Shaping a nanobody against a CheW-like protein

The starting design is a nanobody (VHH) that finds no dependable position on its target, a CheW-like domain-containing protein from Priestia megaterium. Every structure and every effect on binding described here comes from computation rather than experiment.

Target sequence: MMKILTFYINNKKYGVSIDNIITIEKNDRKITDIPKTNSIIRGVVNVRSRICPVIDLRMYLENEENELNEDKKLILFDINEKNGALLVDNTDNIMDVDTENIEEFESDRVKTKVVNQDNDVFVLIEINDFDDFLEH

Starting nanobody sequence: EVQLVESGGGLVQAGGSLRLSCAASGFTVSNYPMTWYRQAPGKEREWVAAIFKSGKTRYADSVKGRFTISRDNSKNTVYLQMNSLKPEDTAVYYCNVELRRRSGRLVAYWGQGTQVTVSS

Predicted starting complex, target first:
């Protein structure tokens, strides 16, 4: 059993394990531009005296920039002593997912994990996939 | 196999224009963000412009109003129109795409680059 935070991007449902999630914040802070080294990084925000790179999950998933309005949410996370923030449209619920209900498939050499449980179908996002984009 | 081939560079006087091309194979350019970077001798590679899946574009402040990124999806090719060129635009220009690999990691692919030299 895994605890999964669900959220939306462009009216599509996704999930992420809560194991590395710190908190959820409104996107009501100015995102500071930085020199681009990777297409999914929209800039940085200062949250609780920490500089967090902002990962644009719409860019990562759909190859298109999300909008930076105040209705969006930032999912703050910590991996390997590095902080980051996922830019999403809105958050939904925390649910328990049986790992046997997670299916893996491959298309165009990309592996995707999908949760199919209790009439809920959504893509599972692996936070550890973003480790290389984070600063110490 | 993913390949990016830049062309159209050359020597031009300040105030002049050049059009760079990036011919792509192994993927469909209209499905991914396509980006131009440049690198001057002794400097780090600098982001210049991008065109996104929707056709929206973004530019570095140093080139806004002078450079235009575009694409021709029928030729699987991305362009960078460079007008009002300045000596500080002198660099090797690279096109770039980032594709998601098996583990979800993004892998960057680069062309060989095309030299742009702007004389005063």
């Amino acid at each position: 059993m895994m605890k999964i935070l669900t959220f939306y991007i462009n009216n599509k449902k996704y999930g992420v394990s809560i194991d590395n999630i710190i908190t959820i914040e409104k996107n009501d802070r100015k995102i500071t531009d930085i020199p681009k080294t990777n297409s999914i990084i929209r800039g940085v925000v200062n949250v609780r005296s920490r500089i967090c790179p902002v990962i644009d999950l719409r860019m990562y998933l759909e190859n298109e920039e999300n909008e930076l309005n105040e209705d969006k949410k930032l999912i703050l996370f910590d991996i390997n002593e590095k902080n980051g923030a996922l830019l999403v449209d809105n958050t939904d619920n925390i649910m328990d997912v049986d790992t046997e209900n997670i299916e893996e498939f491959e298309s165009d050499r990309v592996k995707t994990k999908v949760v199919n449980q209790d009439n809920d179908v959504f893509v599972l996002i692996e936070i550890n996939d973003f480790d290389d984009f984070l600063e110490h | 196999e993913v390949q990016l081939v830049e062309s159209g560079g050359g020597l031009v006087q300040a105030g002049g224009s050049l059009r760079l091309s990036c011919a792509a194979s192994g993927f469909t350019v209209s499905n991914y963000p396509m980006t131009w970077y440049r690198q001057a001798p002794g400097k780090e590679r600098e982001w210049v412009a991008a065109i996104f899946k929707s056709g929206k574009t973004r530019y570095a402040d140093s080139v806004k109003g002078r450079f235009t990124i575009s694409r021709d999806n029928s030729k699987n090719t991305v362009y960078l129109q460079m007008n009002s060129l300045k000596p500080e635009d002198t660099a090797v220009y690279y096109c770039n795409v980032e594709l998601r690999r098996r583990s979800g990691r993004l892998v960057a692919y680069w062309g060989q680059g095309t030299q742009v030299t702007v004389s005063s």

Residues are numbered sequentially along each chain, not by an antibody scheme, and CDR1, CDR2 and CDR3 are the nanobody's three binding loops. Each design is made from, and compared with, the best one so far, called the parent sequence. All substitutions are in the nanobody.

Q: What is the effect of histidine in place of Arg58, in CDR2?

A: Predicted binding is reduced. A long, positive side chain gives way to a shorter, mostly neutral ring, but neither version settles on the target, so the loss cannot be traced to a contact.

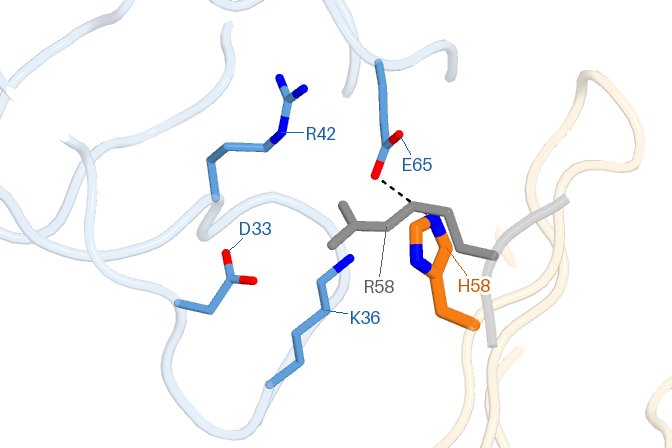
Histidine in place of Arg58 near target Asp33, Lys36, Arg42 and Glu65, with the old side chain gray, the new one orange and target residues blue. Here and below, any dashes link polar atoms that lie close in one sampled model; the discussion ignores those that don't recur across predictions.

Q: What does asparagine in place of Phe52, also in CDR2, do?

A: Predicted affinity decreases. The aromatic ring may offer a nonpolar surface that a small amide lacks, although the nanobody's placement is too uncertain to confirm this.

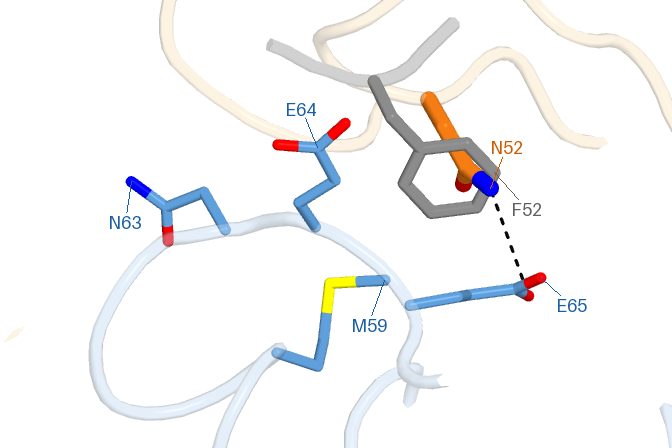
Asparagine in place of Phe52, with target Met59, Asn63, Glu64 and Glu65.

Q: How does a design with aspartate in place of Arg58 fare?

A: This charge reversal is predicted to be deleterious. There are no trustworthy contacts to compare, but the losses with both histidine and aspartate suggest that arginine's charge or reach is useful here.

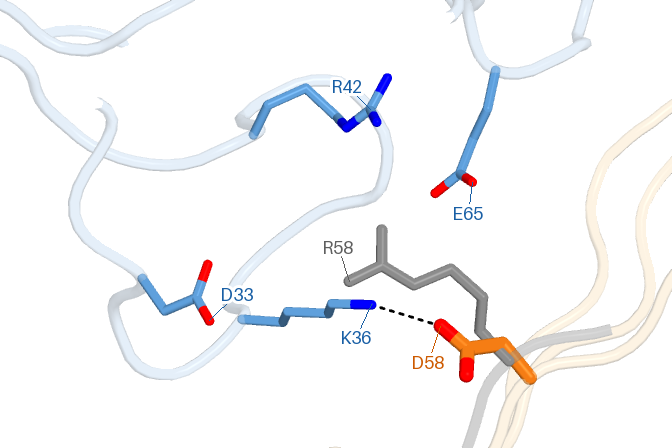
Aspartate in place of Arg58, with target Asp33, Lys36, Arg42 and Glu65.

Q: What follows from methionine in place of Phe52, together with leucine in place of Arg100 in CDR3?

A: Predicted affinity is lower. One substitution removes a ring and the other a positive charge. With both made at once and no settled binding geometry, their effects cannot be separated.

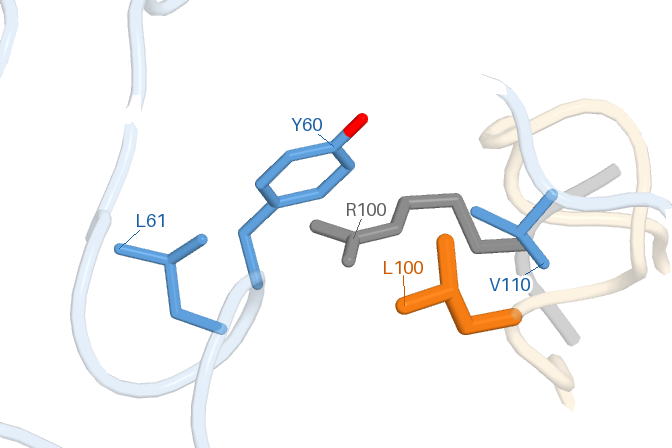
Leucine in place of Arg100, with target Tyr60, Leu61 and Val110.

Q: What happens with glutamate in place of Gly104, in CDR3?

A: The substitution is expected to reduce affinity. It adds bulk and negative charge where there was no side chain. Either might be unwelcome, but the complex is too poorly defined to say which.

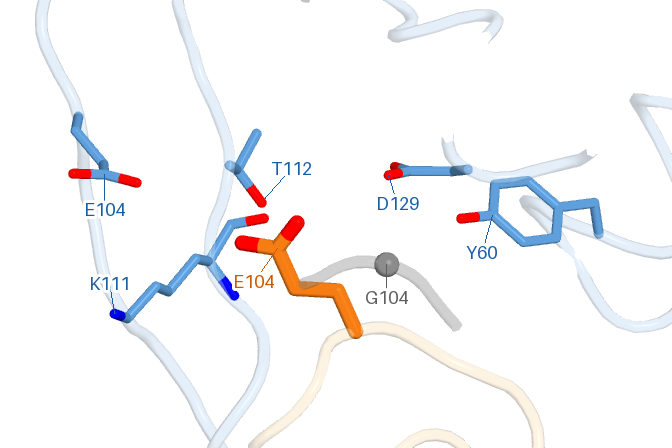
Glutamate in place of nanobody Gly104, with target residues including Tyr60, Lys111, Thr112 and Asp129.

Q: And with alanine in place of Gly104?

A: Predicted binding is essentially unchanged, and the parent sequence keeps glycine. Placement remains uncertain, but tolerance of a methyl group suggests that glutamate's cost comes from its size or charge more than from the loss of glycine's flexibility.

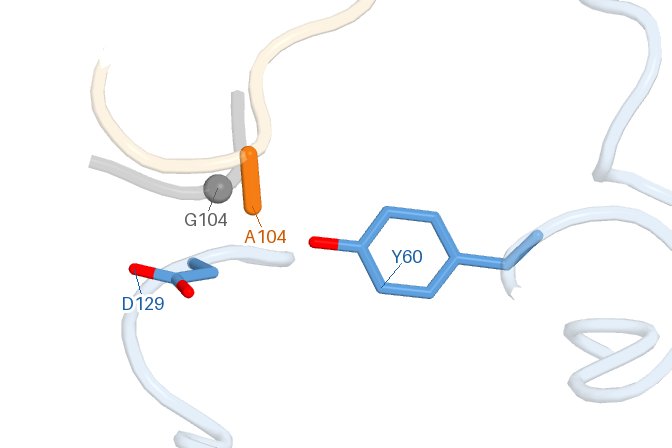
Alanine in place of Gly104, with target Tyr60 and Asp129.

Q: What does valine in place of the neighboring Ser103 do?

A: It is predicted to be about neutral and is not kept. Trading a hydroxyl for a branched, nonpolar side chain leaves the nanobody without a clear position on the target.

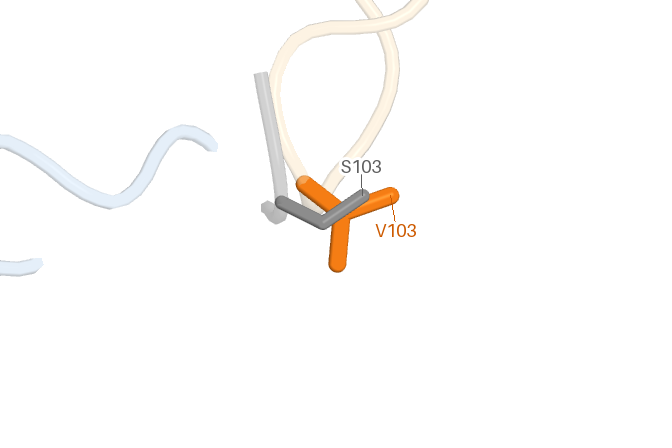
Valine in place of Ser103, with no target residue near enough to draw.

Q: How does CDR2 respond to tryptophan in place of Phe52 and threonine in place of Ser54?

A: Predicted affinity decreases. Both substitutions preserve the general chemistry while adding bulk, so crowding is conceivable, but no reliable contacts are available to test the idea.

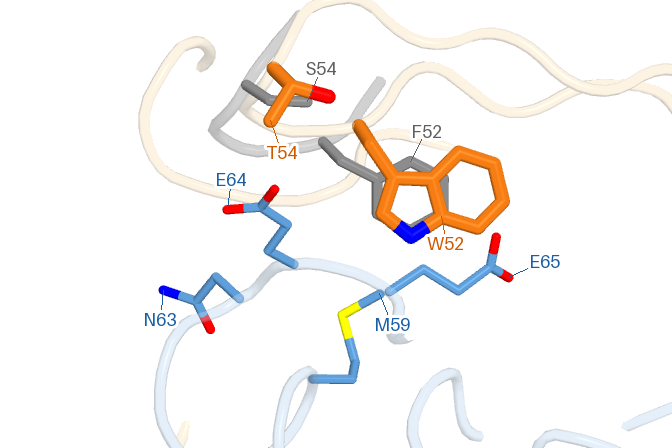
Tryptophan in place of Phe52 and threonine in place of Ser54, with target Met59, Asn63, Glu64 and Glu65.

Q: What is the effect of histidine in place of Arg105, in CDR3?

A: Predicted binding is greatly improved, and this design becomes the parent sequence. The nanobody now takes up a defined position, yet its His105 makes no consistent contact with the target, so direct contacts do not explain the gain. Removing a long, positive side chain may help this arginine-rich loop settle.

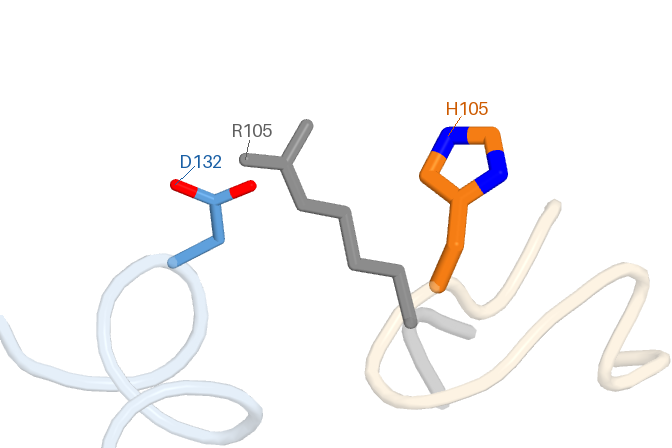
Histidine in place of Arg105, with target Asp132.

Q: What follows from glutamate in place of Arg101 and glycine in place of Arg102, in the same loop?

A: Predicted affinity is much higher, and both substitutions are carried forward. The two arginines only graze target Arg109 and Val110, with Arg101 also brushing target Asp108. Now Glu101 lies against target Arg109 in a salt bridge, while Gly102 forms backbone-to-backbone hydrogen bonds with target Arg109 and Lys111.

Elsewhere, nanobody Gly26, Lys53 and Arg100 gain hydrogen bonds to target Arg109, Asn63 and Tyr60, respectively, and nanobody Ser103 loses one to target Lys111. Plausibly, glutamate turns repulsion into attraction while glycine lets the backbones approach, but neither can be credited alone.

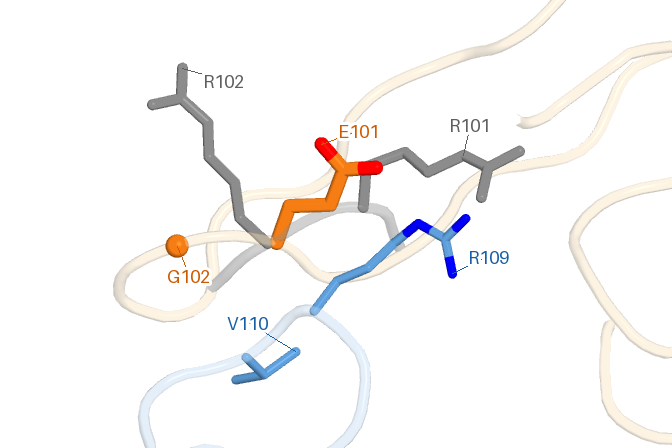
Glutamate in place of Arg101 and glycine in place of Arg102, with target Arg109 and Val110.

Q: What happens with proline in place of Leu106, further along CDR3?

A: Predicted affinity decreases sharply. Leucine nestles against target Ile40, Tyr60 and Phe133, whereas proline reaches only Phe133. Nanobody Lys53 and Glu98 also lose contact with target Asn63 and Asn38, respectively, although nanobody Arg100 now touches target Val110. Proline probably covers this hydrophobic patch poorly, and its rigid ring may distort the loop.

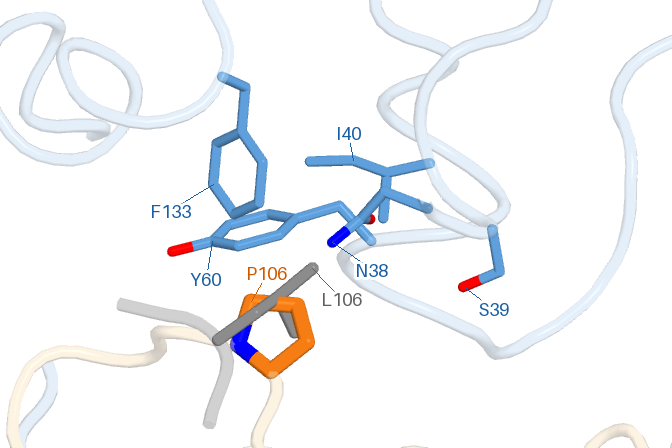
Proline in place of Leu106, with target residues including Ile40, Tyr60 and Phe133.

Q: How does a design with tyrosine in place of Ser54 fare?

A: It is predicted to be strongly deleterious. Serine hydrogen-bonds to target Glu64 through both backbone and side chain, while tyrosine merely rests against it. The backbone bond between nanobody Lys53 and target Asn63 also goes, and a new salt bridge from nanobody Lys56 to target Glu65 does not compensate. This position appears to suit a small hydrogen-bonding residue.

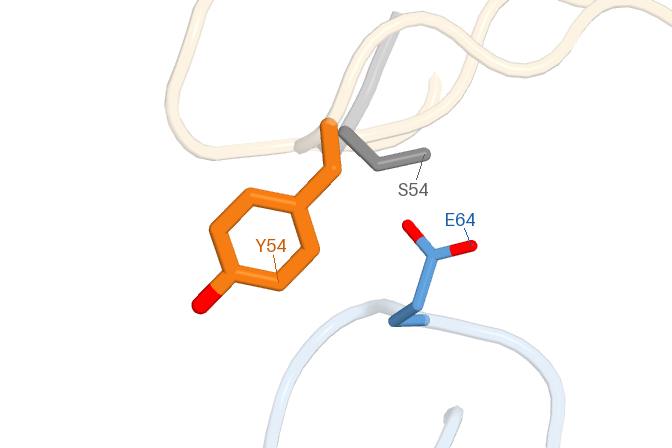
Tyrosine in place of Ser54, with target Glu64.

Q: How does CDR1 respond to valine in place of Asn31 and aspartate in place of Tyr32?

A: Predicted binding is greatly reduced. Position 31 keeps its backbone hydrogen bond to target Asn63, while position 32 trades a hydrogen bond with target Asp108 for one with Asn63. Exchanging a large ring for a negative charge near acidic target residues may be costly, but valine could also contribute.

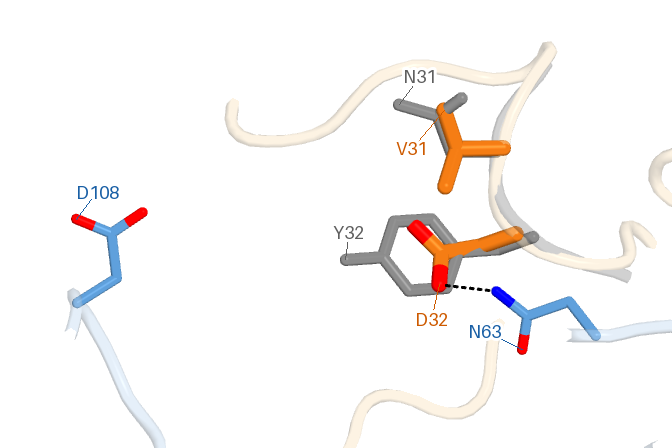
Valine in place of Asn31 and aspartate in place of Tyr32, with target Asn63 and Asp108.

Q: What about threonine in place of Asn31, combined with arginine in place of Phe52?

A: Predicted affinity is much lower. Position 31 again keeps its backbone bond to target Asn63. Phenylalanine lies against target Met59 and Glu65; arginine retains the first contact and forms a salt bridge with the second.

Other contacts appear too, including hydrogen bonds to target Glu62 and Asn38. However, nanobody Pro33 leaves target Met59, and nanobody Lys53 and Ser54 lose hydrogen bonds to target Asn63 and Glu64. A new salt bridge seems not to repay this rearrangement, though neither substitution is tested alone.

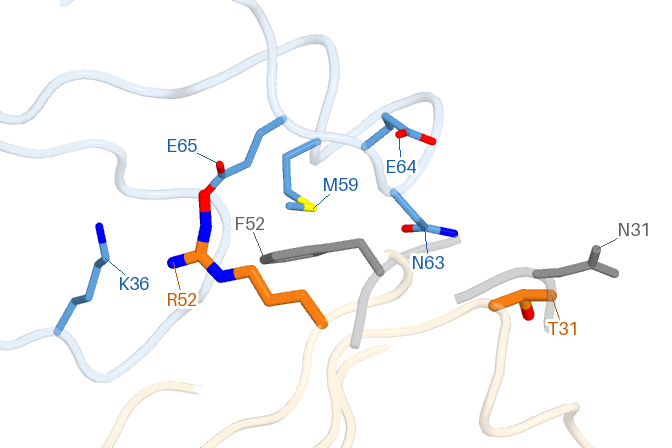
Threonine in place of Asn31 and arginine in place of Phe52, with target residues including Met59, Asn63, Glu64 and Glu65.

Q: What does isoleucine in place of Pro33, in CDR1, do?

A: Predicted affinity increases, and isoleucine joins the parent sequence. Both residues touch target Met59 and Asn63, but isoleucine adds a backbone hydrogen bond to Asn63, plausibly because it has the amide hydrogen that proline lacks.

Nanobody Phe52 also gains contact with target Glu64, and nanobody Arg100 and Gly104 gain hydrogen bonds to target Leu61 and Asp129, respectively. Nanobody Arg58 no longer sits close to the like charge of target Arg42.

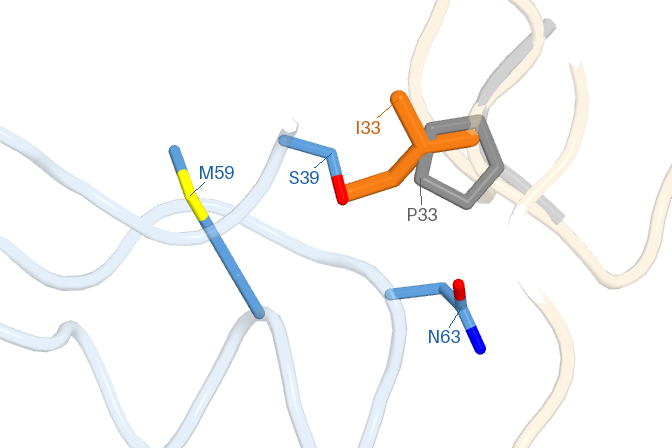
Isoleucine in place of Pro33, with target Ser39, Met59 and Asn63.

Q: What is the effect of leucine in place of Tyr32?

A: Predicted binding is about the same, so tyrosine stays. In this parent sequence tyrosine leans on target Asn63, and leucine does likewise, while nanobody Ile33 picks up contact with target Ser39. The packing here apparently does not require an aromatic ring.

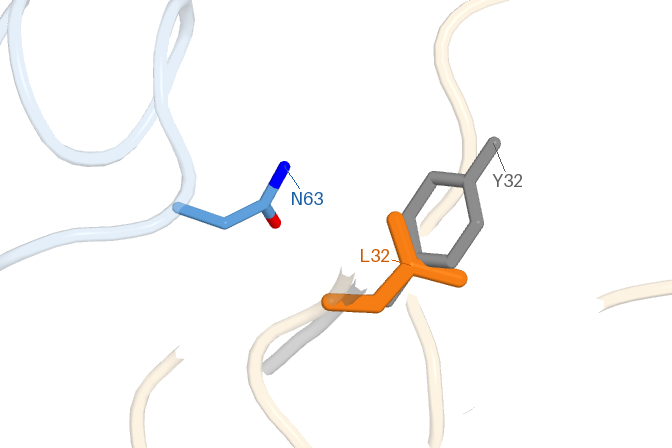
Leucine in place of Tyr32, with target Asn63.

Q: What happens with glutamine in place of Ile33?

A: The substitution is expected to reduce affinity. Glutamine preserves the contact with target Met59 and the backbone bond to target Asn63, but loses isoleucine's packing against Asn63. Backbone bonds from nanobody Asn31 and Gly104 to target Asn63 and Asp129 disappear, and nanobody Arg58 is again near target Arg42. Isoleucine's branched, nonpolar side chain thus seems to matter as well as its backbone.

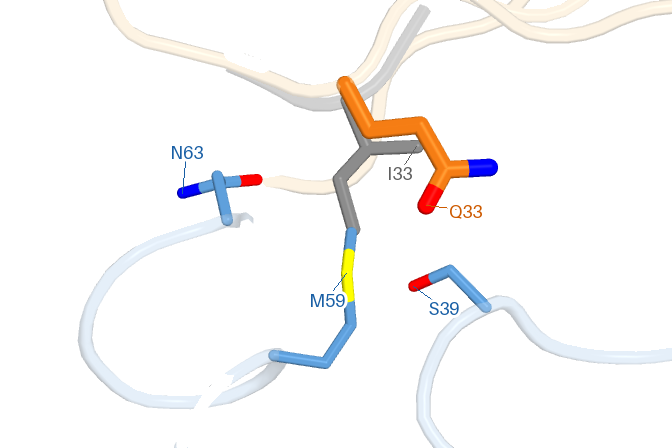
Glutamine in place of Ile33, with target Ser39, Met59 and Asn63.

Q: How does a design with aspartate in place of Gly104 fare?

A: Predicted affinity decreases steeply. Glycine's backbone hydrogen-bonds to target Tyr60 and Asp129. Aspartate keeps only the Tyr60 bond and brings its negative charge close to Asp129. Nanobody Arg100 gains contact with target Val110 but loses its bonds to the backbone of Tyr60 and Leu61, and nanobody Asn31 loses its bond to target Asn63. Charge repulsion is a likely cause, consistent with the earlier loss with glutamate and tolerance of alanine.

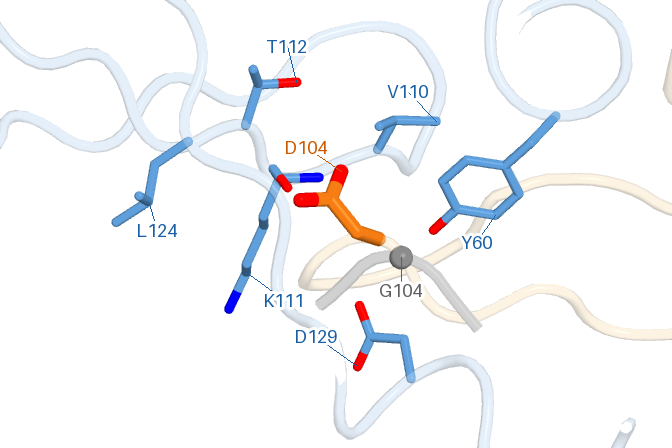
Aspartate in place of Gly104, with target residues including Tyr60, Val110, Lys111 and Asp129.

The best design overall has isoleucine in place of Pro33, glutamate in place of Arg101, glycine in place of Arg102 and histidine in place of Arg105. Its predicted binding is greatly improved over the start, and its interface is modelled with confidence.

Final nanobody sequence: EVQLVESGGGLVQAGGSLRLSCAASGFTVSNYIMTWYRQAPGKEREWVAAIFKSGKTRYADSVKGRFTISRDNSKNTVYLQMNSLKPEDTAVYYCNVELREGSGHLVAYWGQGTQVTVSS

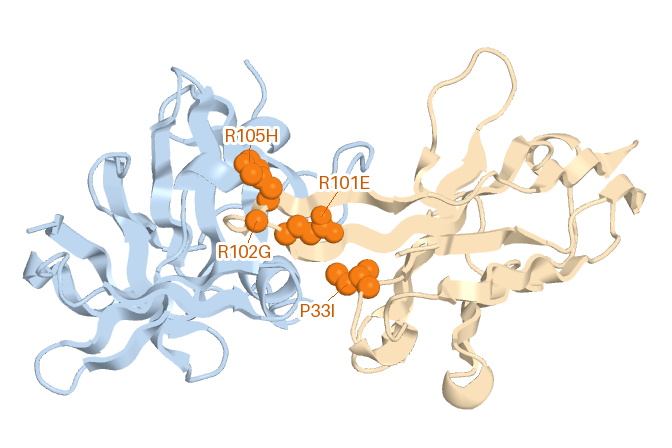
The whole final complex, with the target pale blue, the nanobody pale orange and side chains that differ from the start as orange spheres.

The predictions favor a binder that grips the target stretch from Met59 to Glu65, especially Asn63, which hydrogen-bonds to the backbone of nanobody residues 31, 33 and 53. Around it, they favor branched, nonpolar isoleucine at nanobody position 33, phenylalanine at 52, a small hydroxyl-bearing residue at 54 for target Glu64, and arginine at 58 for a salt bridge with target Glu65. Position 32 accepts tyrosine or leucine. Nanobody Trp47 and Glu98 add contacts with target Lys36 and Ser39, though alternatives there are untested.

In CDR3, the favored arrangement has Arg100 bonding to the backbone of target Tyr60 and Leu61, the Glu101 and Gly102 pair engaging target Arg109 and Lys111, and Leu106 covering target Ile40, Tyr60 and Phe133. Beside target Asp129, the predictions favor a tiny, uncharged residue at nanobody position 104 and histidine over arginine at 105. They argue against keeping both arginines at 101 and 102, an acid at 104, proline at 106, a bulky ring at 54, and substitutions that add a salt bridge while disturbing the backbone hydrogen bonds around target Asn63.